Interviewer: A glutamate on a target helix, met by all three loops of a nanobody, marks this site on a tRNA-specific adenosine deaminase from the Terrabacteria group. All structures and outcomes here are computed predictions, with no assay behind them.

The target is: MNNNDDFYYMNEALKEAYKAYRADEVPVGCVIVHNGKIIARAHNKRQKKHDVFGHAEIVAIKKATKRLHSWILDEATMYVTLEPCLMCAGSILQSRIKKLVYATCEQKFGVIESKMQIFNNQSIFNHSVEVVSGIFKLEASELLKEYFKQKRKSKIKKKK

The starting nanobody is: EVQLVESGGRLVRTGGSLRLSCAASGRTSDIFTMGWFRQAPGKEREVVAAIILDIGFSWHADFVKGRFTISRDNAKNTVYLQMNSLKPEDTAVYYCAARLGWGTSSDELYWGQGTQVTVSS

A model of the two together, with the target as the first chain:
Amino acid sequence: MNNNDDFYYMNEALKEAYKAYRADEVPVGCVIVHNGKIIARAHNKRQKKHDVFGHAEIVAIKKATKRLHSWILDEATMYVTLEPCLMCAGSILQSRIKKLVYATCEQKFGVIESKMQIFNNQSIFNHSVEVVSGIFKLEASELLKEYFKQKRKSKIKKKK
Amino acid sequence: EVQLVESGGRLVRTGGSLRLSCAASGRTSDIFTMGWFRQAPGKEREVVAAIILDIGFSWHADFVKGRFTISRDNAKNTVYLQMNSLKPEDTAVYYCAARLGWGTSSDELYWGQGTQVTVSS
Repeated sequence: MNNNDDFYYMNEALKEAYKAYRADEVPVGCVIVHNGKIIARAHNKRQKKHDVFGHAEIVAIKKATKRLHSWILDEATMYVTLEPCLMCAGSILQSRIKKLVYATCEQKFGVIESKMQIFNNQSIFNHSVEVVSGIFKLEASELLKEYFKQKRKSKIKKKK
Repeated sequence: EVQLVESGGRLVRTGGSLRLSCAASGRTSDIFTMGWFRQAPGKEREVVAAIILDIGFSWHADFVKGRFTISRDNAKNTVYLQMNSLKPEDTAVYYCAARLGWGTSSDELYWGQGTQVTVSS
């Protein structure tokens, strides 16, 4: 059962995704919440910085751990607009985030429900992550679709 | 607790233009996304266009892209659908819909009564 706070915080993550969209980055946004307050806001920064680690989740975790002076976020909830990939799922586990909420699936690289269910492997780790999906799924999906349509148009313009 | 009233549907000839309006009332500050759907006789209801009110990001179905444009007037709690280059295939009942972003745990859509658009040859 989703609560009213999950809609609010996913809206904040979607605002971050839109910042990435306007900056010509893949529009993924993320916020981390601790004690009812947003302690980190981030969006994708991978292309302009040439940074393989420039995923919204990684940037948000770095900010949150710095803010709390701890690598452990075991009372925090992460809101991200796109299903995490393997790298980001590992970071979520290592930081011991309590709850993950994501908007839309990543069919090719998502590891929470799409390509695998990595958090269901009890034999590998002793930390569980509560997962909620689908909040603002359509909105997050359409933002990604429009981004990639715009990228195809830019490539066509460059060839002329 | 959200009410949606569509207006502007009428008979128009092929190639013509029409603007639909949808006014929201009630708890309008909680509305996150508004959009237009349509339903032709014997067919499923389908999305035409939608807009996220806070940020103004909008999208349109492929079958209407380039011909229809959704827009908003947040001060009037109203969204519009500008319909150009109308075709007989656009004949349908057009429904306004809204999704709340907070103040509820439901992702249920609120619907208007619909407005009939008929495009004659």

How do they meet?

Designer: Numbering each chain sequentially, without an antibody scheme, that glutamate is Glu139. The binder reaches it with Phe32 and Thr33 in CDR1, Ile52 and Trp59 in CDR2, and Arg99 in CDR3. Each step changes the best binder so far, the template, and is compared with it.

Interviewer: What do Trp59→His and Ser105→His do?

Designer: The pair ranks far lower, with no reliable pose. In the template, Trp59 lies against the target's Leu138, Glu139 and Glu142, while CDR3's Ser105 has a backbone hydrogen bond with target Asn4. Histidine may cover too little of tryptophan's patch, but either change could be responsible.

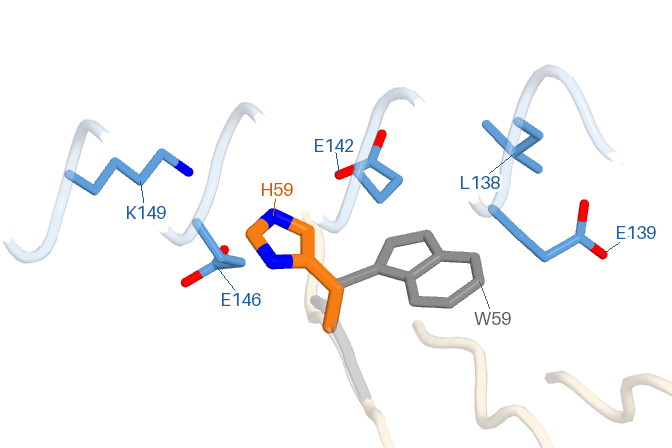
Trp59→His overlaid on the earlier pose, old side chain gray and new orange, with target residues including Leu138, Glu139 and Glu142 in blue. In every panel, a dashed line is a polar contact in that particular model; some don't hold up in repeat predictions, and the text doesn't count them.

Interviewer: And Ile55→Arg, in CDR2?

Designer: It ranks far lower, and its placement becomes uncertain. Isoleucine rests on the target's Tyr18, a ring that probably suits a compact hydrophobic neighbor better than a long, charged one.

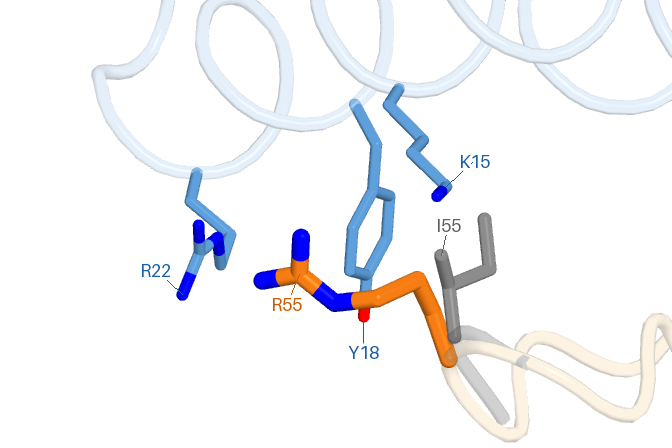
Ile55→Arg on the earlier pose, near target Lys15, Tyr18 and Arg22.

Interviewer: What about Thr33→Asn?

Designer: That also ranks far lower, without a dependable pose. Threonine hydrogen-bonds to target Glu139. Asparagine can donate hydrogen bonds too, so the problem may be its different reach and shape.

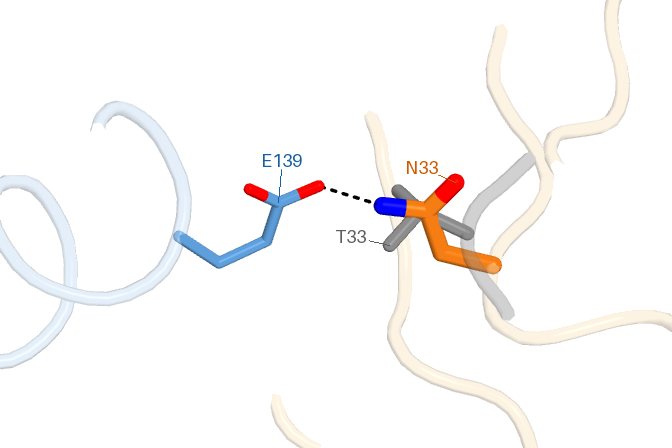
Thr33→Asn beside target Glu139.

Interviewer: How do Phe57→Tyr and Thr104→Trp fare?

Designer: They rank far lower, and no clear complex emerges. Phe57, in CDR2, nestles among the target's Tyr18, Glu142, Leu143 and Glu146; Thr104, in CDR3, has a backbone hydrogen bond with target Asn4. Either the added hydroxyl or the bulky indole might fit poorly.

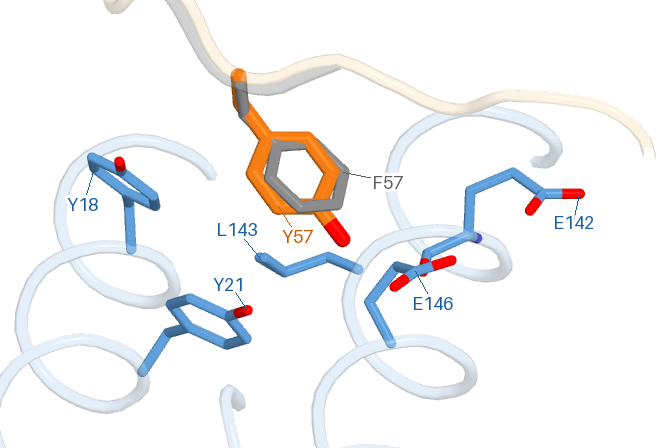
Phe57→Tyr on the earlier pose, among target Tyr18, Tyr21 and Leu143.

Interviewer: Phe57→Met with Ser105→Asp?

Designer: This variant ranks far lower and cannot be placed reliably. Methionine replaces a flat ring with a flexible chain, and aspartate adds charge near target Asn4. Their effects cannot be separated.

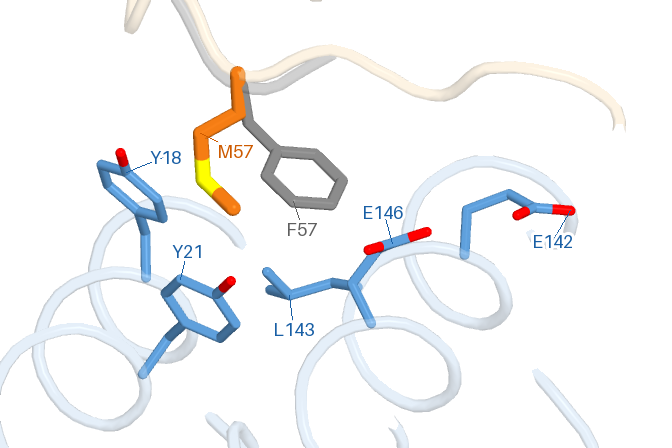
Phe57→Met on the earlier pose, facing target Tyr18, Glu142 and Leu143.

Interviewer: What of Leu100→Asp and Asp107→Glu, in CDR3?

Designer: The ranking is about level, so the template stays. Leu100 only grazes target Phe136, and Asp107 target Phe7. Neither replacement keeps a stable contact, and binder Gly103 loses its backbone hydrogen bond to target Asn4, suggesting these contacts count for little.

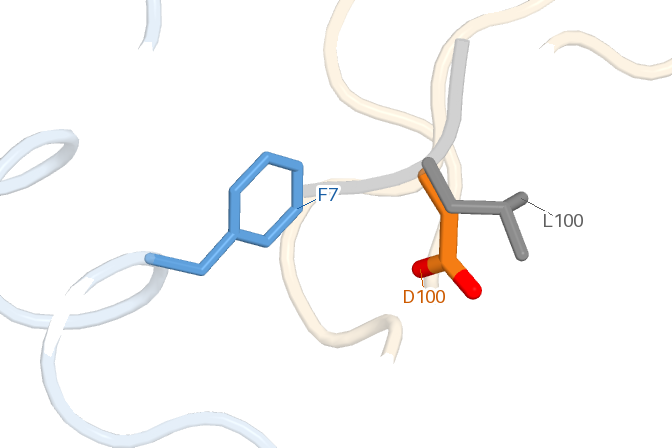
Leu100→Asp with target Phe7.

Interviewer: And Phe57→His with Gly103→Thr?

Designer: Together they rank far lower, leaving the pose unresolved. Histidine offers target Tyr18 and Leu143 a smaller, more polar ring, while threonine restricts a flexible point in CDR3. Either could hurt.

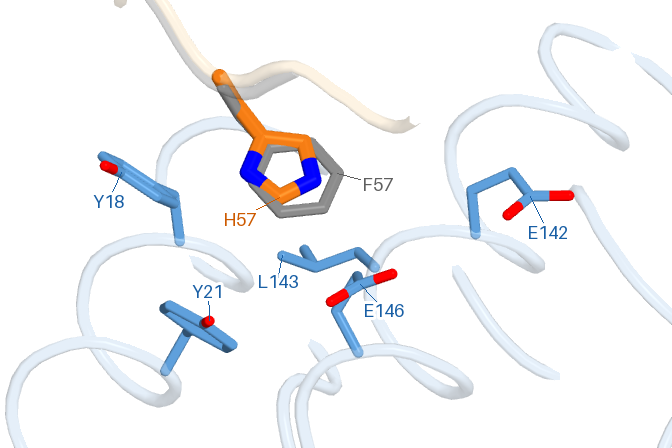
Phe57→His on the earlier pose, near target Tyr18, Leu143 and Glu146.

Interviewer: Trp59→His, now with Trp102→Tyr?

Designer: The result ranks far lower, with no trustworthy placement. In the template, CDR3's Trp102 leans on target Tyr8. Both variants carrying His59 fall sharply, which casts suspicion on that change without isolating it.

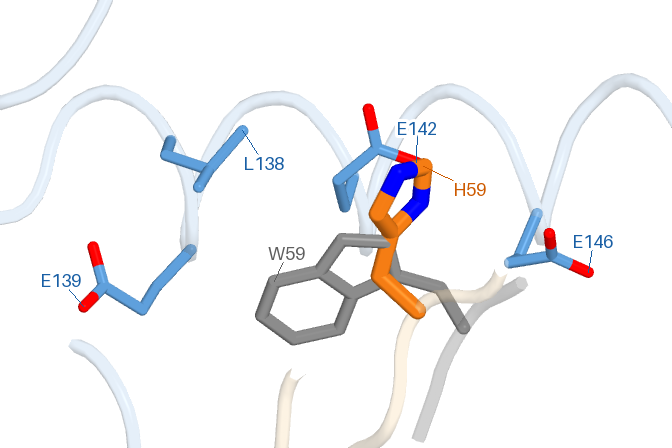
Trp59→His beside target Leu138, Glu139, Glu142 and Glu146.

Interviewer: What happens with Phe57→Ile and Trp102→Leu?

Designer: They rank far lower, and the pose is again uncertain. Both positions stay hydrophobic but give up their rings, so flat surface against target Tyr18 or Tyr8 may be what is missing.

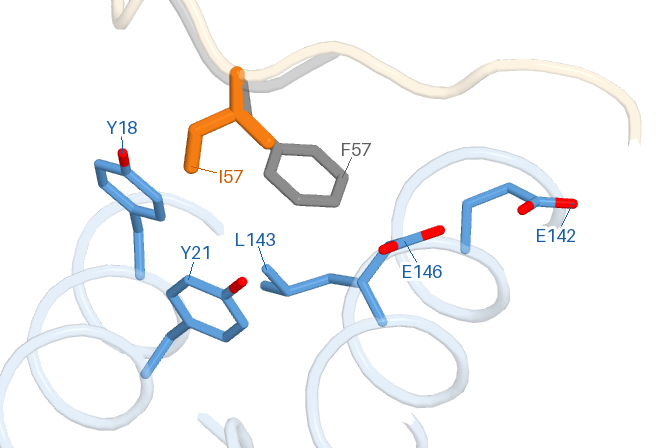
Phe57→Ile on the earlier pose, among target Tyr18, Tyr21 and Leu143.

Interviewer: And Gly103→Gln?

Designer: It ranks higher and becomes the template. Glycine's backbone hydrogen bond to target Asn4 goes, and glutamine merely brushes target Phe7. Elsewhere, binder Phe57 gains contact with target Tyr21. The local contacts don't explain the improvement; the binder may settle a little differently.

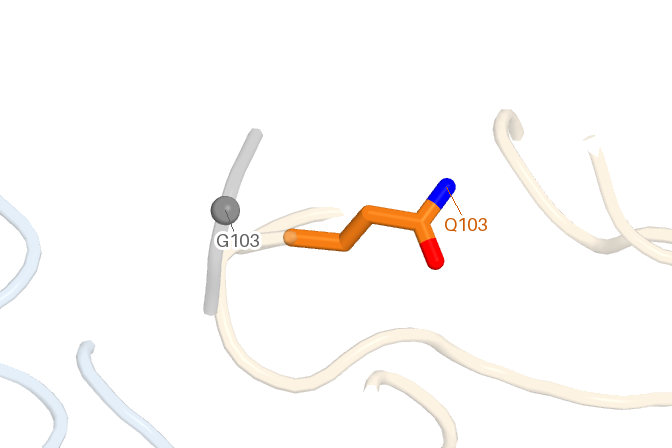
Gly103→Gln, with the old binder overlaid on the new pose.

Interviewer: How about Phe32→Ile and Gln103→Leu?

Designer: That step ranks lower. Phe32 spans the target's Asn11, Leu14, Phe136 and Glu139, whereas isoleucine reaches only Phe136. Leu103 also loses the light touch on target Phe7. The reduced packing at 32 seems the likelier cause, though the changes come together.

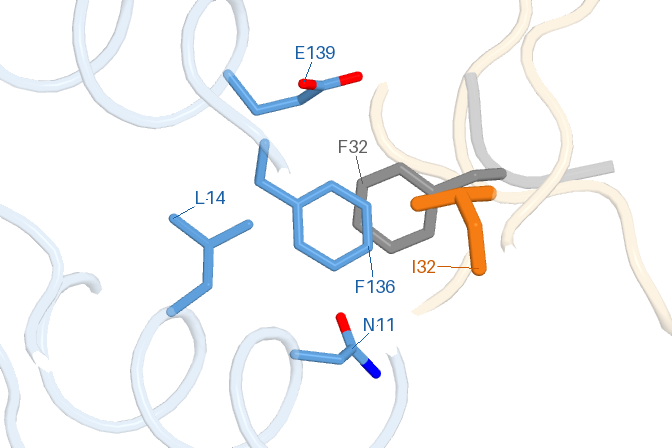
Phe32→Ile amid target Asn11, Leu14, Phe136 and Glu139.

Interviewer: Phe57→Ile with Gly101→Trp?

Designer: The combination ranks far lower and has no convincing pose. It removes the ring that meets target Tyr18 and Tyr21, and adds bulk in CDR3 where Gly101 skims target Phe7 and Phe136. Tryptophan's own effect remains unknown.

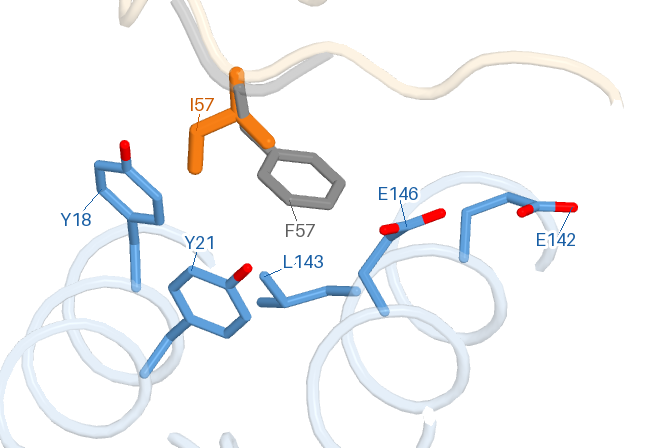
Phe57→Ile on the earlier pose, near target Tyr18, Tyr21 and Glu142.

Interviewer: What does Gly101→Arg do?

Designer: It ranks about the same and is not kept. Arginine adds target Asn11 to the glancing contacts with Phe7 and Phe136. There seems to be room for a large side chain, though this one packs firmly against nothing.

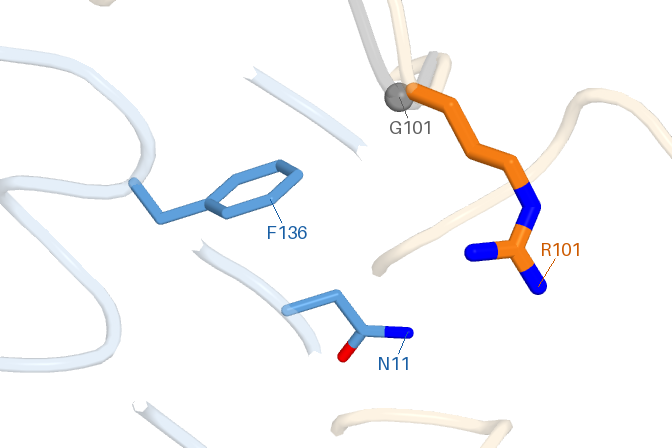
Gly101→Arg near target Asn11 and Phe136.

Interviewer: And Phe57→Leu?

Designer: Even alone, it ranks far lower, with no reliable complex. Leucine is hydrophobic too, so the patch around target Tyr18, Tyr21 and Leu143 probably needs phenylalanine's size and flat shape.

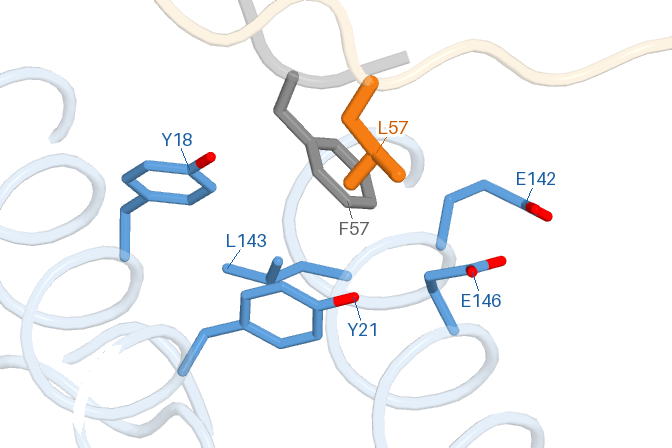
Phe57→Leu among target Tyr18, Tyr21, Glu142, Leu143 and Glu146.

Interviewer: What about Arg99→Lys and Gly101→Phe?

Designer: This pair ranks higher, and both changes enter the template. Lysine preserves arginine's salt bridge to target Glu139. Phe101 sits against the target's Phe7, Tyr8, Asn11 and Phe136, a largely aromatic patch that glycine hardly reaches. Filling it plausibly explains the gain, although lysine may contribute.

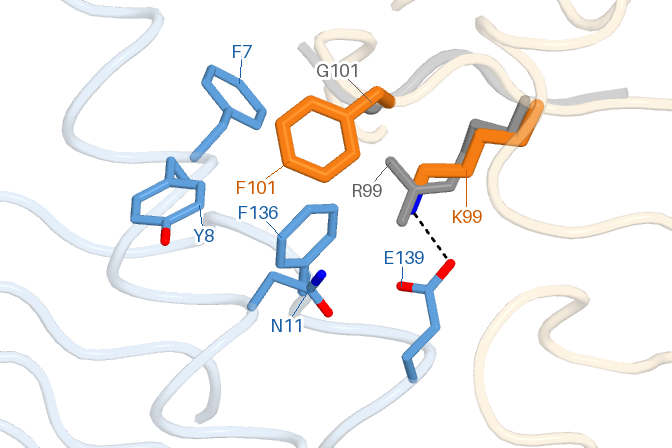
Gly101→Phe and Arg99→Lys with target Phe7, Tyr8, Asn11, Phe136 and Glu139.

Interviewer: Trp102→Tyr with Glu108→Phe?

Designer: The variant ranks far higher, and both are carried forward. Trp102 by now rests on target Phe7; tyrosine keeps that contact and adds Asn4. Further along CDR3, Glu108 has no lasting partner, while phenylalanine lies against target Leu138. Binder Lys99 also gains packing against target Glu139. Covering the leucine should be favorable, but neither change can take sole credit.

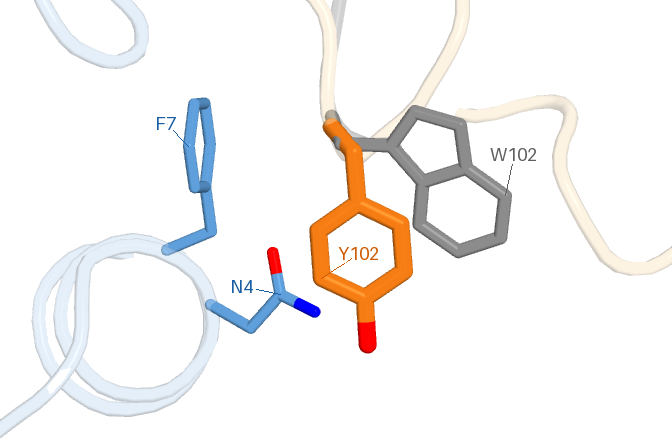
Trp102→Tyr beside target Asn4 and Phe7.

Interviewer: And Phe57→Tyr with Phe101→Lys?

Designer: They rank far lower, with no settled pose. Tyrosine adds a hydroxyl at the patch around target Tyr18 and Leu143, and lysine puts a charged chain where a ring meets target Phe7 and Phe136. Either patch could be disrupted.

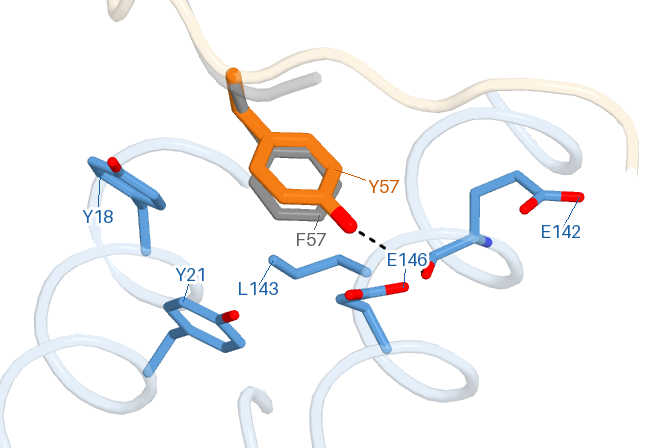
Phe57→Tyr on the earlier pose, facing target Tyr18, Tyr21 and Leu143.

Interviewer: Which design ranks highest overall?

Designer: The one carrying Arg99→Lys, Gly101→Phe, Trp102→Tyr, Gly103→Gln and Glu108→Phe. It ranks far higher than the start, and its interface is predicted with confidence.

Its sequence is: EVQLVESGGRLVRTGGSLRLSCAASGRTSDIFTMGWFRQAPGKEREVVAAIILDIGFSWHADFVKGRFTISRDNAKNTVYLQMNSLKPEDTAVYYCAAKLFYQTSSDFLYWGQGTQVTVSS

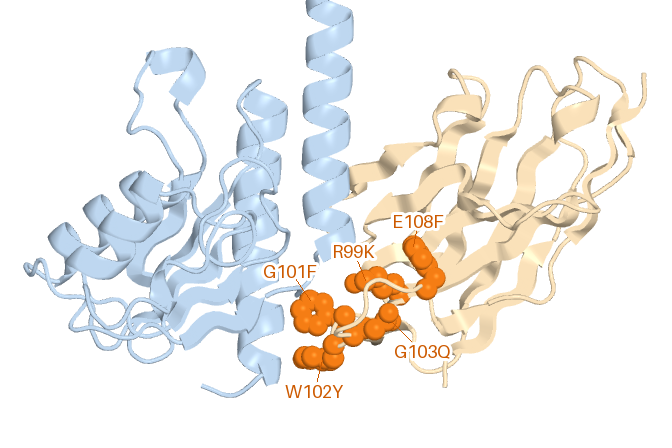
The whole final complex, target pale blue and binder pale orange, with side chains that differ from the start as orange spheres.

Interviewer: So what does this target want from a binder?

Designer: The predictions favor polar partners for its Glu139, namely a hydroxyl at binder position 33 and a positive charge at 99, surrounded by hydrophobic packing. Binder Phe57 and Ile55 cover target Tyr18, Phe32 and Phe101 meet target Phe136, Trp59 and Phe108 cover target Leu138, and Tyr102 meets target Phe7. Glutamine is favored at 103, for unclear reasons. Binder Asp54 and Asp62 form modelled salt bridges with target Lys15 and Lys149 respectively, though no step tests them.

The clearest changes to avoid are leucine at 57, arginine at 55 and asparagine at 33. Paired changes also argue, less directly, against other replacements for Phe57 and against smaller side chains at 32 and 59.